Mutational analysis of an antibody Fv designed against a MerR family regulator

The target was a MerR family transcriptional regulator from Gammaproteobacteria, possibly one domain of it: MQTAKLDEIITGILEEDERFSLGDLCRACCLPAEQLLEMVDEGIIEPLDYQQTTTAWQFAGNSVVRVRTVIRLQQDLGINLAGAALAVELLDEIKVLRGSLRRGEHDH

The starting Fv, numbered sequentially along each chain, was: VH: QVQLLESGGGLVQPGGSLRLSCAASGFTVKAGLVSWVRQAPGKGLEWVSGIQGKKGDIYYADSVKGRFTISRDNSKNTLYLQMNSLRAEDTAVYYCARARIVEPPEYAFFYWGQGTLVTVSS VL: QSVLTQPPSASGTPGQRVTISCSGSSSLLGRSAVSWYQQLPGTAPKLLIYKNNERASGVPDRFSGSKSGTSASLAISGLQSEDEADYYCSAYDDSLNVFVFGGGTKLTVL

Here is the predicted structure of the unmutated complex.
């Protein structure tokens, strides 16, 4: 088994198994709730179930990584939040395409 | 600079159908909550339908359930409202509006289009 | 079934302070923040106030909002002729996942 693929699977499992409230995200990312809510509005992160009350909103564990990536993009490149949101969407698409190429390379 | 531009309004007979479009710029229709809000002539605002988030969770007012279908095309960054079985009381200006979270779960409509008129008359 | 109730009209003279009320149920206004929209004749609505008392960008200081219990209020001090418009309160009902608008208040500047 390829170590890089196992690490990706394990990372994905751990991120999906961890649940963060909005308050937990604020603490983990060192950001005020208002900034995290802007990121929800821009589609950078989203609650697992919008129909829950805000105190019951839960975010997947990979939300921390996504928020930190957006902050780095803003700091390192000086782009606005909308630009950082687009960049994260493109990174997601690249991950999907690379996953499709790996499946296509494996004989089934 | 968020912009919303509605189109597709017109005159239609009762029982007829119409599809409204809302071209968005300055944000992706895949993110947040985007809605249709209507206003009958001389009357107040009535929320009609919304679509929310990447999953595309859909909500309708009771007055339009089963007759109206909200959808979006992410490649064109466009929101749609398919209106079927139209009635005289559906006559209104239809606005496209984008909500932002102001205090979860509360939202406010920060951005509005100029509206498109739908007239349902024999 | 959620309803927001506004007076159908209000009036004042330039320089006066005018208040527009908005009332609702404990399950709506008791739980949710109020927003206020201005609609000038022939135009789309424009957000004035959100989170009960926060002014939207570009809204003059003479517009203010408050909420206490199940009642909310939009106040306009130093009334000007350009304030003649329809005003709507609104709240999101998270139990039904719908937006509720008040019936609107037509403000006339005499």
């Amino acid at each position: 088994m390829q170590t890089a693929k196992l690490d990706e699977i394990i990372t994905g499992i751990l991120e999906e198994d961890e649940r963060f409230s909005l308050g937990d995200l604020c603490r983990a990312c060192c950001l005020p709730a208002e900034q995290l809510l802007e990121m929800v509005d821009e589609g950078i992160i989203e609650p697992l179930d919008y129909q829950q009350t805000t105190t019951a909103w839960q975010f997947a564990g990979n939300s921390v990584v996504r928020v930190r990536t957006v902050i780095r993009l803003q700091q390192d490149l000086g782009i606005n939040l909308a630009g950082a949101a687009l960049a994260v969407e493109l990174l997601d698409e690249i991950k999907v395409l690379r996953g499709s190429l790996r499946r296509g390379e494996h004989d089934h | 600079q968020v912009q919303l531009l509605e189109s597709g309004g017109g005159l239609v007979q009762p029982g007829g159908s119409l599809r409204l479009s809302c071209a968005a710029s300055g944000f992706t229709v895949k993110a947040g909550l985007v809605s249709w809000v209507r206003q009958a002539p001389g009357k107040g605002l009535e929320w009609v339908s919304g679509i929310q988030g990447k999953k595309g969770d859909i909500y309708y007012a009771d007055s339009v359930k089963g007759r109206f279908t909200i959808s979006r095309d992410n490649s064109k960054n466009t929101l749609y409202l398919q209106m079927n079985s139209l009635r005289a009381e559906d006559t209104a200006v239809y606005y496209c509006a984008r909500a932002r979270i102001v205090e979860p779960p509360e939202y406010a409509f920060f951005y509005w289009g100029q509206g498109t008129l739908v007239t349902v008359s024999s | 079934q959620s309803v927001l109730t506004q007076p159908p009209s209000a009036s004042g003279t330039p320089g006066q302070r005018v208040t527009i009320s908005c009332s609702g149920s404990s399950s709506l206004l008791g739980r949710s923040a109020v927003s206020w929209y201005q609609q000038l004749p022939g135009t789309a609505p424009k957000l004035l106030i959100y989170k009960n008392n926060e002014r939207a960008s570009g809204v003059p200081d003479r517009f203010s909002g408050s909420k206490s219990g199940t009642s909310a209020s939009l106040a306009i001090s130093g009334l000007q002729s350009e304030d003649e418009a329809d005003y709507y309160c609104s709240a999101y009902d998270d139990s039904l996942n719908v937006f509720v608008f008040g019936g609107g208040t037509k403000l006339t500047v005499l």

Every structure and outcome described here was computationally predicted rather than measured.

The first design combined heavy Q52M and G53R in CDR-H2. Heavy Gln52 had rested against target Tyr50, while heavy Gly53 only grazed target Glu46 and Tyr50. The predicted effect on binding was a large impairment, and the starting Fv remained the current lead. The variant could not be placed reliably on the target. Arginine may have crowded a site suited to glycine, but the two effects could not be separated.

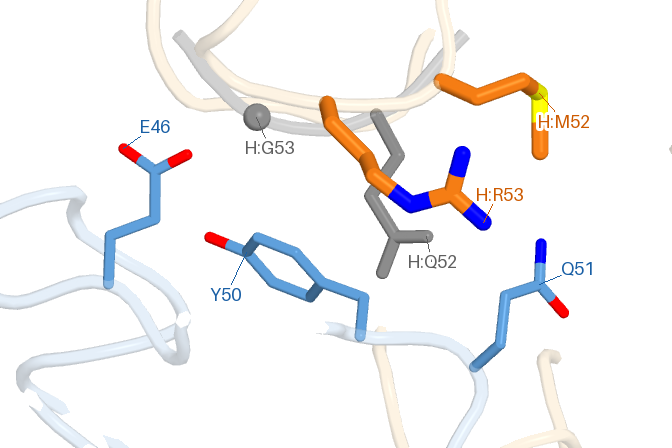
Heavy G53R and Q52M near target Glu46, Tyr50 and Gln51, with old side chains gray, new ones orange and target residues blue. Each close-up shows one of several predicted models, with close polar atoms joined by dashes; the discussion ignores those that don't recur across predictions.

The second design paired heavy Q52Y with P104L. Heavy Gln52 had contacted target Tyr50, and heavy Pro104, in CDR-H3, had lain against target Leu37 and Thr54, its backbone hydrogen-bonded to the latter. Predicted affinity came out far behind that of the current lead. No dependable binding mode emerged, perhaps because tyrosine was too bulky or because losing proline loosened the loop.

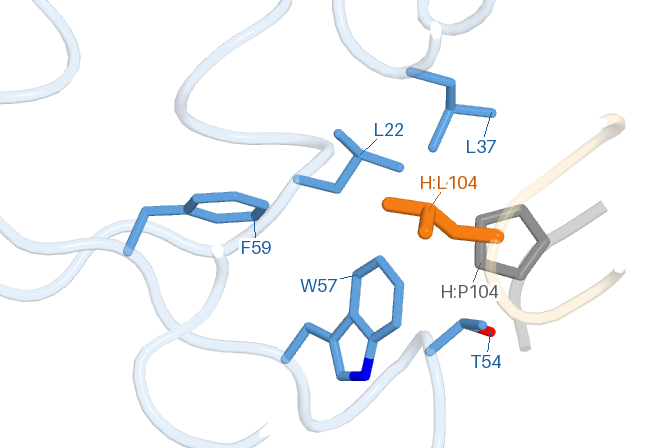
Heavy P104L, overlaid on the earlier pose, near target Leu22, Leu37, Thr54 and Trp57.

Heavy R98L was next combined with light N97T. Heavy Arg98 had hydrogen-bonded to the backbone of target Asp41, whereas light Asn97 only brushed target Gln51. The pair was predicted to reduce affinity sharply, and the geometry of the complex became uncertain. A leucine side chain cannot donate a hydrogen bond, which offered one explanation, although the light-chain mutation may have contributed.

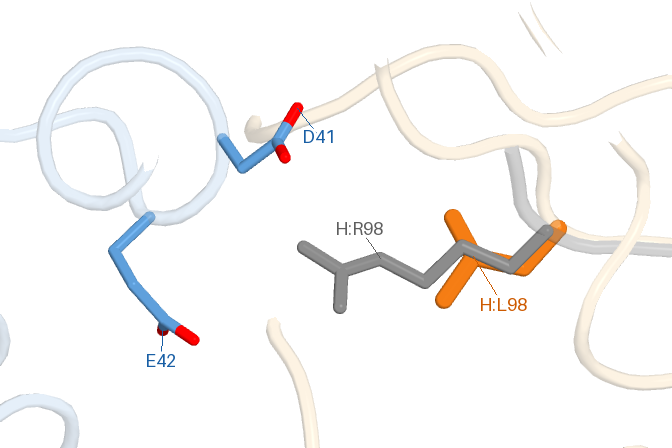
Heavy R98L beside target Asp41 and Glu42.

Heavy K54H and R100Y replaced two basic residues. Heavy Lys54 had formed hydrogen bonds with target Gly43 and Glu46 and a salt bridge with Glu89, while lying near the like-charged target Arg66. Heavy Arg100 had formed a salt bridge with target Asp41. This design was expected to bind far less tightly than the current lead. It had no credible docked structure, possibly because positive charge had been withdrawn from a largely acidic surface.

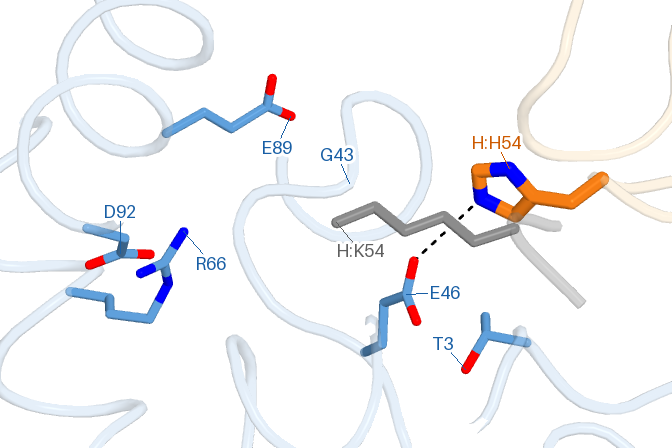
Heavy K54H among target Gly43, Glu46, Arg66 and Glu89.

Heavy R100K alone exchanged the arginine that lay against target Asp41, and paired with its charge, for another cation. In predicted binding it roughly matched the current lead, and it was not retained. Heavy Lys100 still touched target Asp41 but lacked the salt bridge, suggesting that a nearby positive side chain was sufficient in this setting.

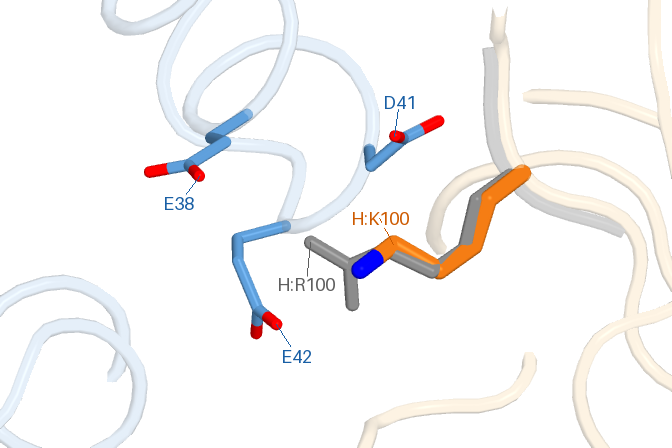
Heavy R100K beside target Glu38, Asp41 and Glu42.

Heavy V34I enlarged a CDR-H1 residue that had no persistent contact with the target. Computed binding held about steady, and the starting Fv was kept. Isoleucine likewise stayed out of the interface, so its extra carbon was probably accommodated without disturbing the binding loops.

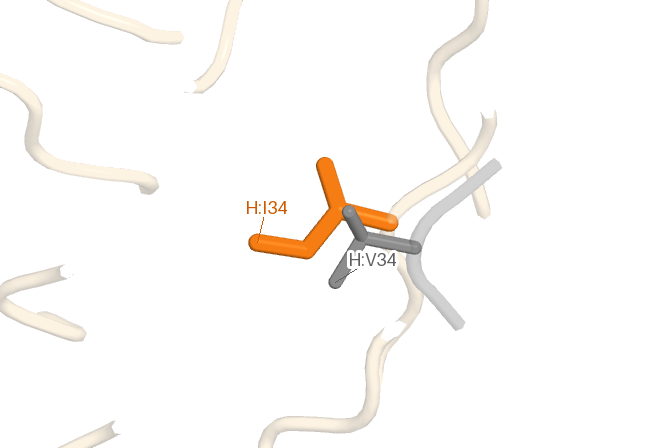
Heavy V34I, with no target residue near enough to be drawn.

The seventh design carried heavy I101V and F109L, both in CDR-H3. Heavy Ile101 had nestled against target Leu37, Val40, Asp41 and Trp57, with a backbone hydrogen bond to Asp41; heavy Phe109 had no lasting target contact. The prediction was a clear improvement, and this design became the current lead, passing on both mutations.

Heavy Val101 kept the hydrogen bond and the packing against target Leu37 and Trp57, while heavy Leu109 remained outside the interface. Elsewhere, heavy Arg100 gained a salt bridge with target Glu38, heavy Pro105 met target Trp57 and heavy Lys54 settled against target Gly43, although heavy Pro104 lost its packing with target Thr54. The smaller side chains may have let the loop seat better, but neither mutation could be credited alone.

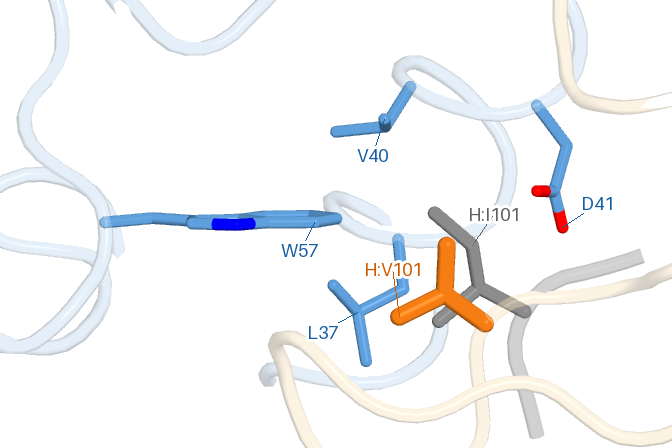
Heavy I101V among target Leu37, Val40, Asp41 and Trp57.

Heavy Y107I changed a CDR-H3 tyrosine that leaned on target Trp57. Its predicted affinity fell far behind that of the current lead, and no trustworthy placement was found. Because isoleucine is itself hydrophobic, the result suggested that the target tryptophan needed a broad aromatic partner rather than just a nonpolar one.

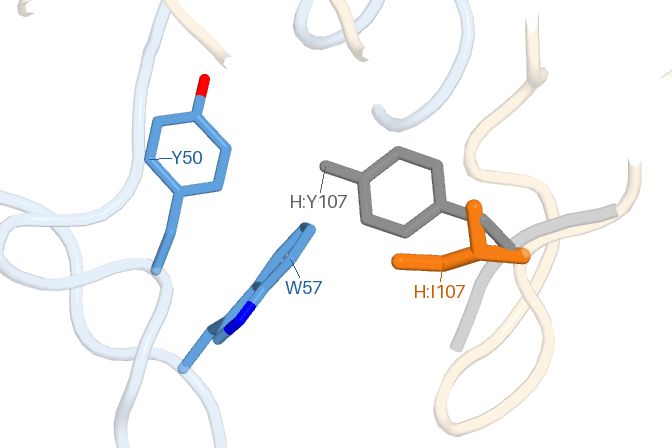
Heavy Y107I, overlaid on the earlier pose, near target Tyr50 and Trp57.

Heavy R98V replaced only the arginine that hydrogen-bonded to the backbone of target Asp41. It was modelled as a strongly affinity-reducing change, with no well-defined complex. Valine has neither the reach nor the donor groups for that bond, and its effect alone supported the idea that losing heavy Arg98 had also harmed the earlier leucine design.

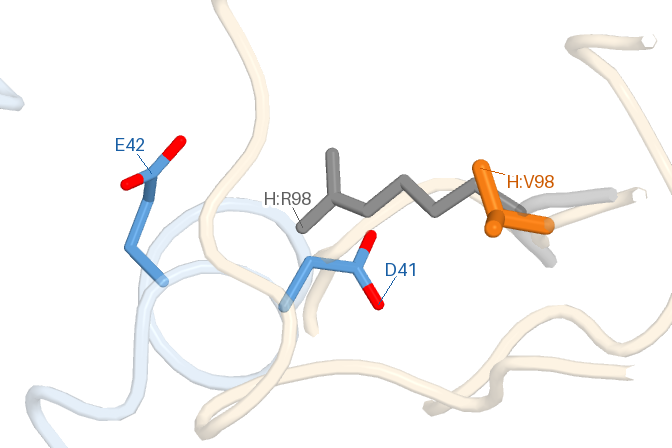
Heavy R98V, overlaid on the earlier pose, near target Asp41 and Glu42.

Heavy Q52R and P105S altered residues that sat against target Tyr50 and Trp57, respectively. The variant was expected to bind much more weakly than the current lead, and its position on the target was unresolved. Serine would have removed a rigid nonpolar ring beside the tryptophan, and arginine added length and charge beside the tyrosine; either could have been responsible.

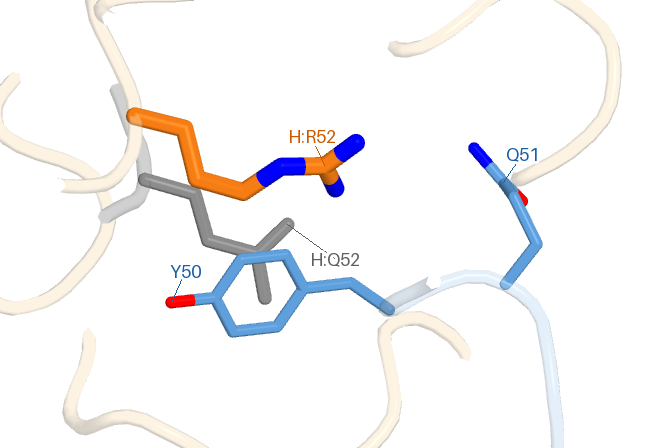
Heavy Q52R beside target Tyr50 and Gln51.

Heavy G53N and R98N put asparagine in place of the glycine skirting target Glu46 and Tyr50 and the arginine bonded to target Asp41. In the prediction, this pair greatly underperformed the current lead and gave no reliable arrangement. Asparagine can donate hydrogen bonds but was probably too short to replace heavy Arg98, and losing the glycine may have added to the cost.

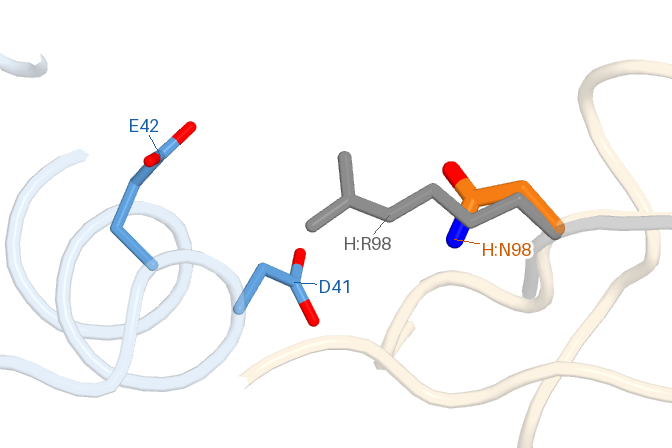
Heavy R98N, overlaid on the earlier pose, near target Asp41 and Glu42.

Heavy P105I and Y107V changed two residues that both pressed against target Trp57. Computed binding was much lower. The Fv adopted a different pose, in which heavy Ile105 touched target Val96 and heavy Val107 had no stable partner. Exchanging both rings for branched side chains had probably dismantled the surface that fitted the tryptophan.

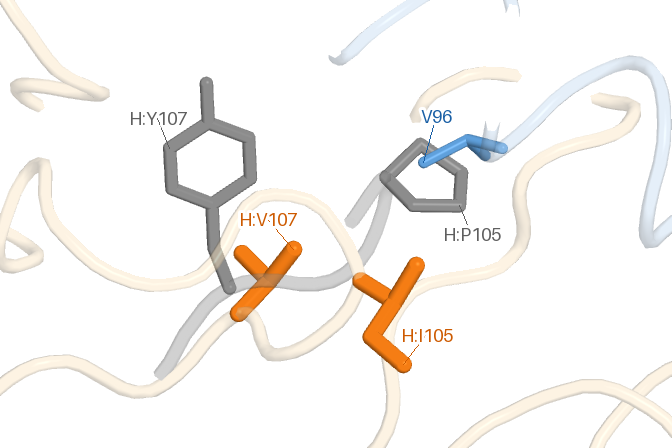
Heavy P105I and Y107V with target Val96, the earlier binder superimposed on the variant's pose.

Heavy G53Y was then paired with P105S. The glycine had lightly touched target Glu46 and Tyr50, and the proline had met target Trp57. A severe impairment was predicted, without a convincing binding mode. Both positions had already featured in unfavorable pairs, so crowding in CDR-H2 and lost packing in CDR-H3 each remained plausible.

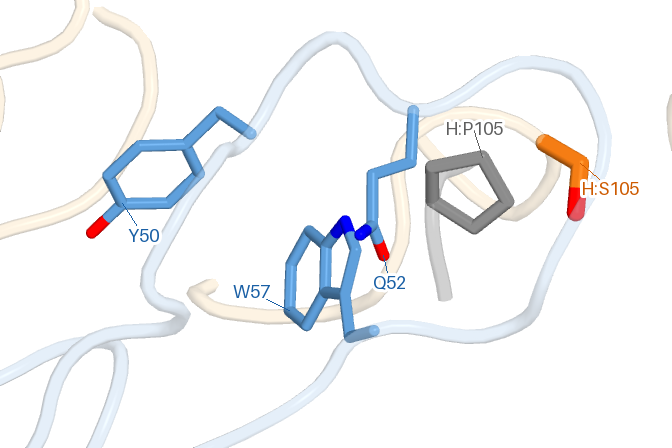
Heavy P105S, overlaid on the earlier pose, near target Tyr50, Gln52 and Trp57.

Heavy Q52M and P105L placed flexible hydrophobic side chains where glutamine had contacted target Tyr50 and proline had contacted target Trp57. Predicted affinity came out behind that of the current lead, though not drastically. Heavy Met52 preserved the tyrosine contact and heavy Val101 gained one with target Val40, but heavy Leu105 lay against target Gln52 instead of Trp57. Reduced coverage of the tryptophan was a likely cause, although a cost from methionine could not be excluded.

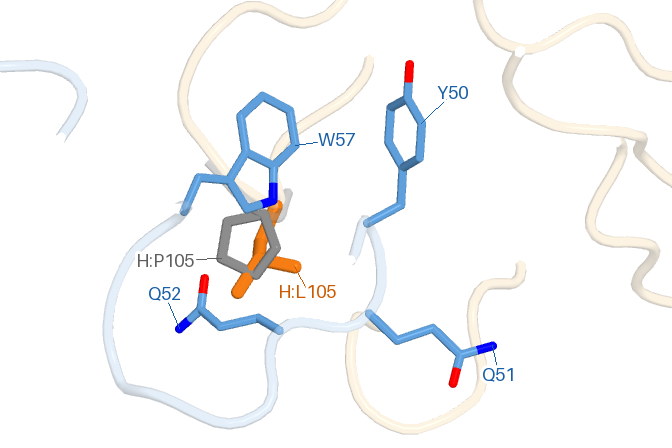
Heavy P105L among target Tyr50, Gln51, Gln52 and Trp57.

Heavy G53D changed only the glycine in glancing contact with target Glu46 and Tyr50. It was predicted to reduce affinity greatly, leaving the Fv without an assured placement. Repulsion from target Glu46 may have contributed. However, designs with arginine, asparagine or tyrosine here had also fared poorly, albeit alongside other mutations, so limited space or a need for glycine's backbone freedom fitted the series better.

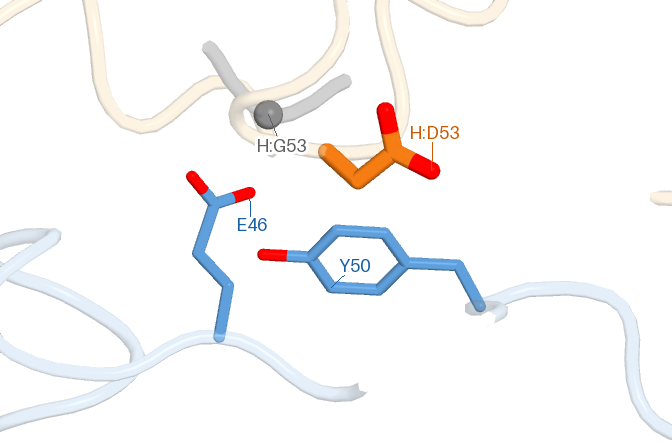
Heavy G53D, overlaid on the earlier pose, near target Glu46 and Tyr50.

Heavy Y107N was combined with light S95W. Heavy Tyr107 had rested on target Trp57, and light Ser95, in CDR-L3, had scarcely reached target Thr53. This Fv was expected to bind far less strongly than the current lead. Its pose changed, and neither new residue made sustained contact with the target. Loss of the tyrosine ring could have sufficed, as with heavy Y107I, leaving the effect of the added tryptophan unknown.

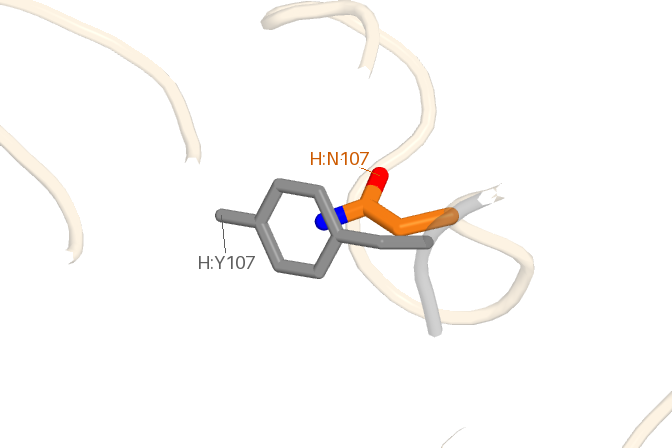
Heavy Y107N, with the earlier binder superimposed on the variant's pose and no target residue near enough to be drawn.

Heavy R100K was then made in the background containing I101V and F109L, where heavy Arg100 lay against target Asp41 and formed salt bridges with both Glu38 and Asp41. In predicted binding it far outperformed the current lead and took its place.

Heavy Lys100 kept the contact with target Asp41 but neither salt bridge. Heavy Val101, Glu103 and Pro105 gained packing against target Val40, Ala33 and Leu22, respectively, while heavy Pro104 drew away from target Leu37 and Trp57. The slimmer lysine may have freed CDR-H3 to fit the nonpolar surface more closely. Since the same mutation had been neutral in the starting Fv, its benefit apparently depended on one or both of the earlier mutations.

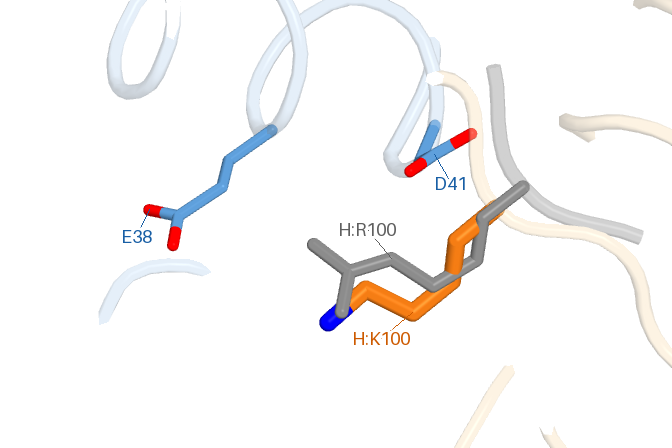
Heavy R100K beside target Glu38 and Asp41.

Heavy V102F enlarged a CDR-H3 residue that only skimmed target Leu37. Computed binding was far lower than for the current lead. Heavy Phe102 contacted target Ile44, Ile45 and Arg66, but in a different pose, suggesting that the ring did not fit the existing arrangement and that its new contacts could not compensate.

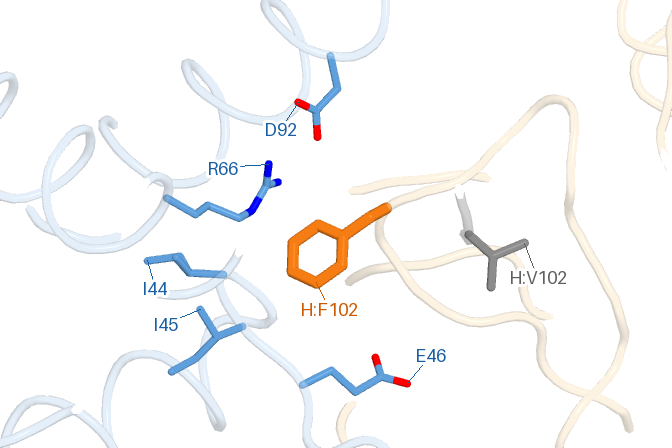
Heavy V102F near target Ile44, Ile45 and Arg66, the earlier binder superimposed on the variant's pose.

The best design overall carried heavy R100K, I101V and F109L. It had a confidently modelled interface and was predicted to bind far better than the starting Fv. Its sequence was: VH: QVQLLESGGGLVQPGGSLRLSCAASGFTVKAGLVSWVRQAPGKGLEWVSGIQGKKGDIYYADSVKGRFTISRDNSKNTLYLQMNSLRAEDTAVYYCARAKVVEPPEYALFYWGQGTLVTVSS VL: QSVLTQPPSASGTPGQRVTISCSGSSSLLGRSAVSWYQQLPGTAPKLLIYKNNERASGVPDRFSGSKSGTSASLAISGLQSEDEADYYCSAYDDSLNVFVFGGGTKLTVL

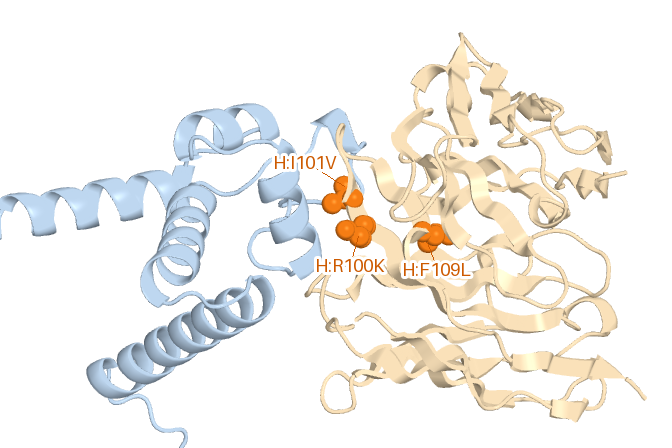
The final complex, with the target pale blue, the binder pale orange and side chains differing from the start as orange spheres.

Taken together, the predictions favored a CDR-H3 fitted closely to target Leu37, Val40, Asp41 and Trp57. Single mutations supported a long hydrogen-bond donor at heavy Arg98, an aromatic ring at heavy Tyr107 and a compact side chain at heavy Val102. Heavy Val101 supplied nonpolar packing and a backbone hydrogen bond, and lysine was preferred at heavy position 100 once Val101 and Leu109 were present. The ring of heavy Pro105, against target Leu22, Thr54 and Trp57, also appeared worth keeping, although it was never changed alone.

Around this core, the favored design kept heavy Gly53 between Gln52, which met target Tyr50, and Lys54, which hydrogen-bonded to target Gly43 and Glu46. Heavy Lys30 formed a salt bridge with target Glu89, and heavy Ala31 and Tyr59 touched target Glu42 and Gln51, respectively. Light Asp94 and Asn97 added hydrogen bonds to target Thr54 and Tyr50, though none of these supporting contacts was tested in isolation. The predictions disfavored added bulk at heavy positions 53 and 102, shortening heavy Arg98 and removing the rings around target Trp57, and they appeared to reward the fit of the whole loop more than salt bridges at heavy position 100.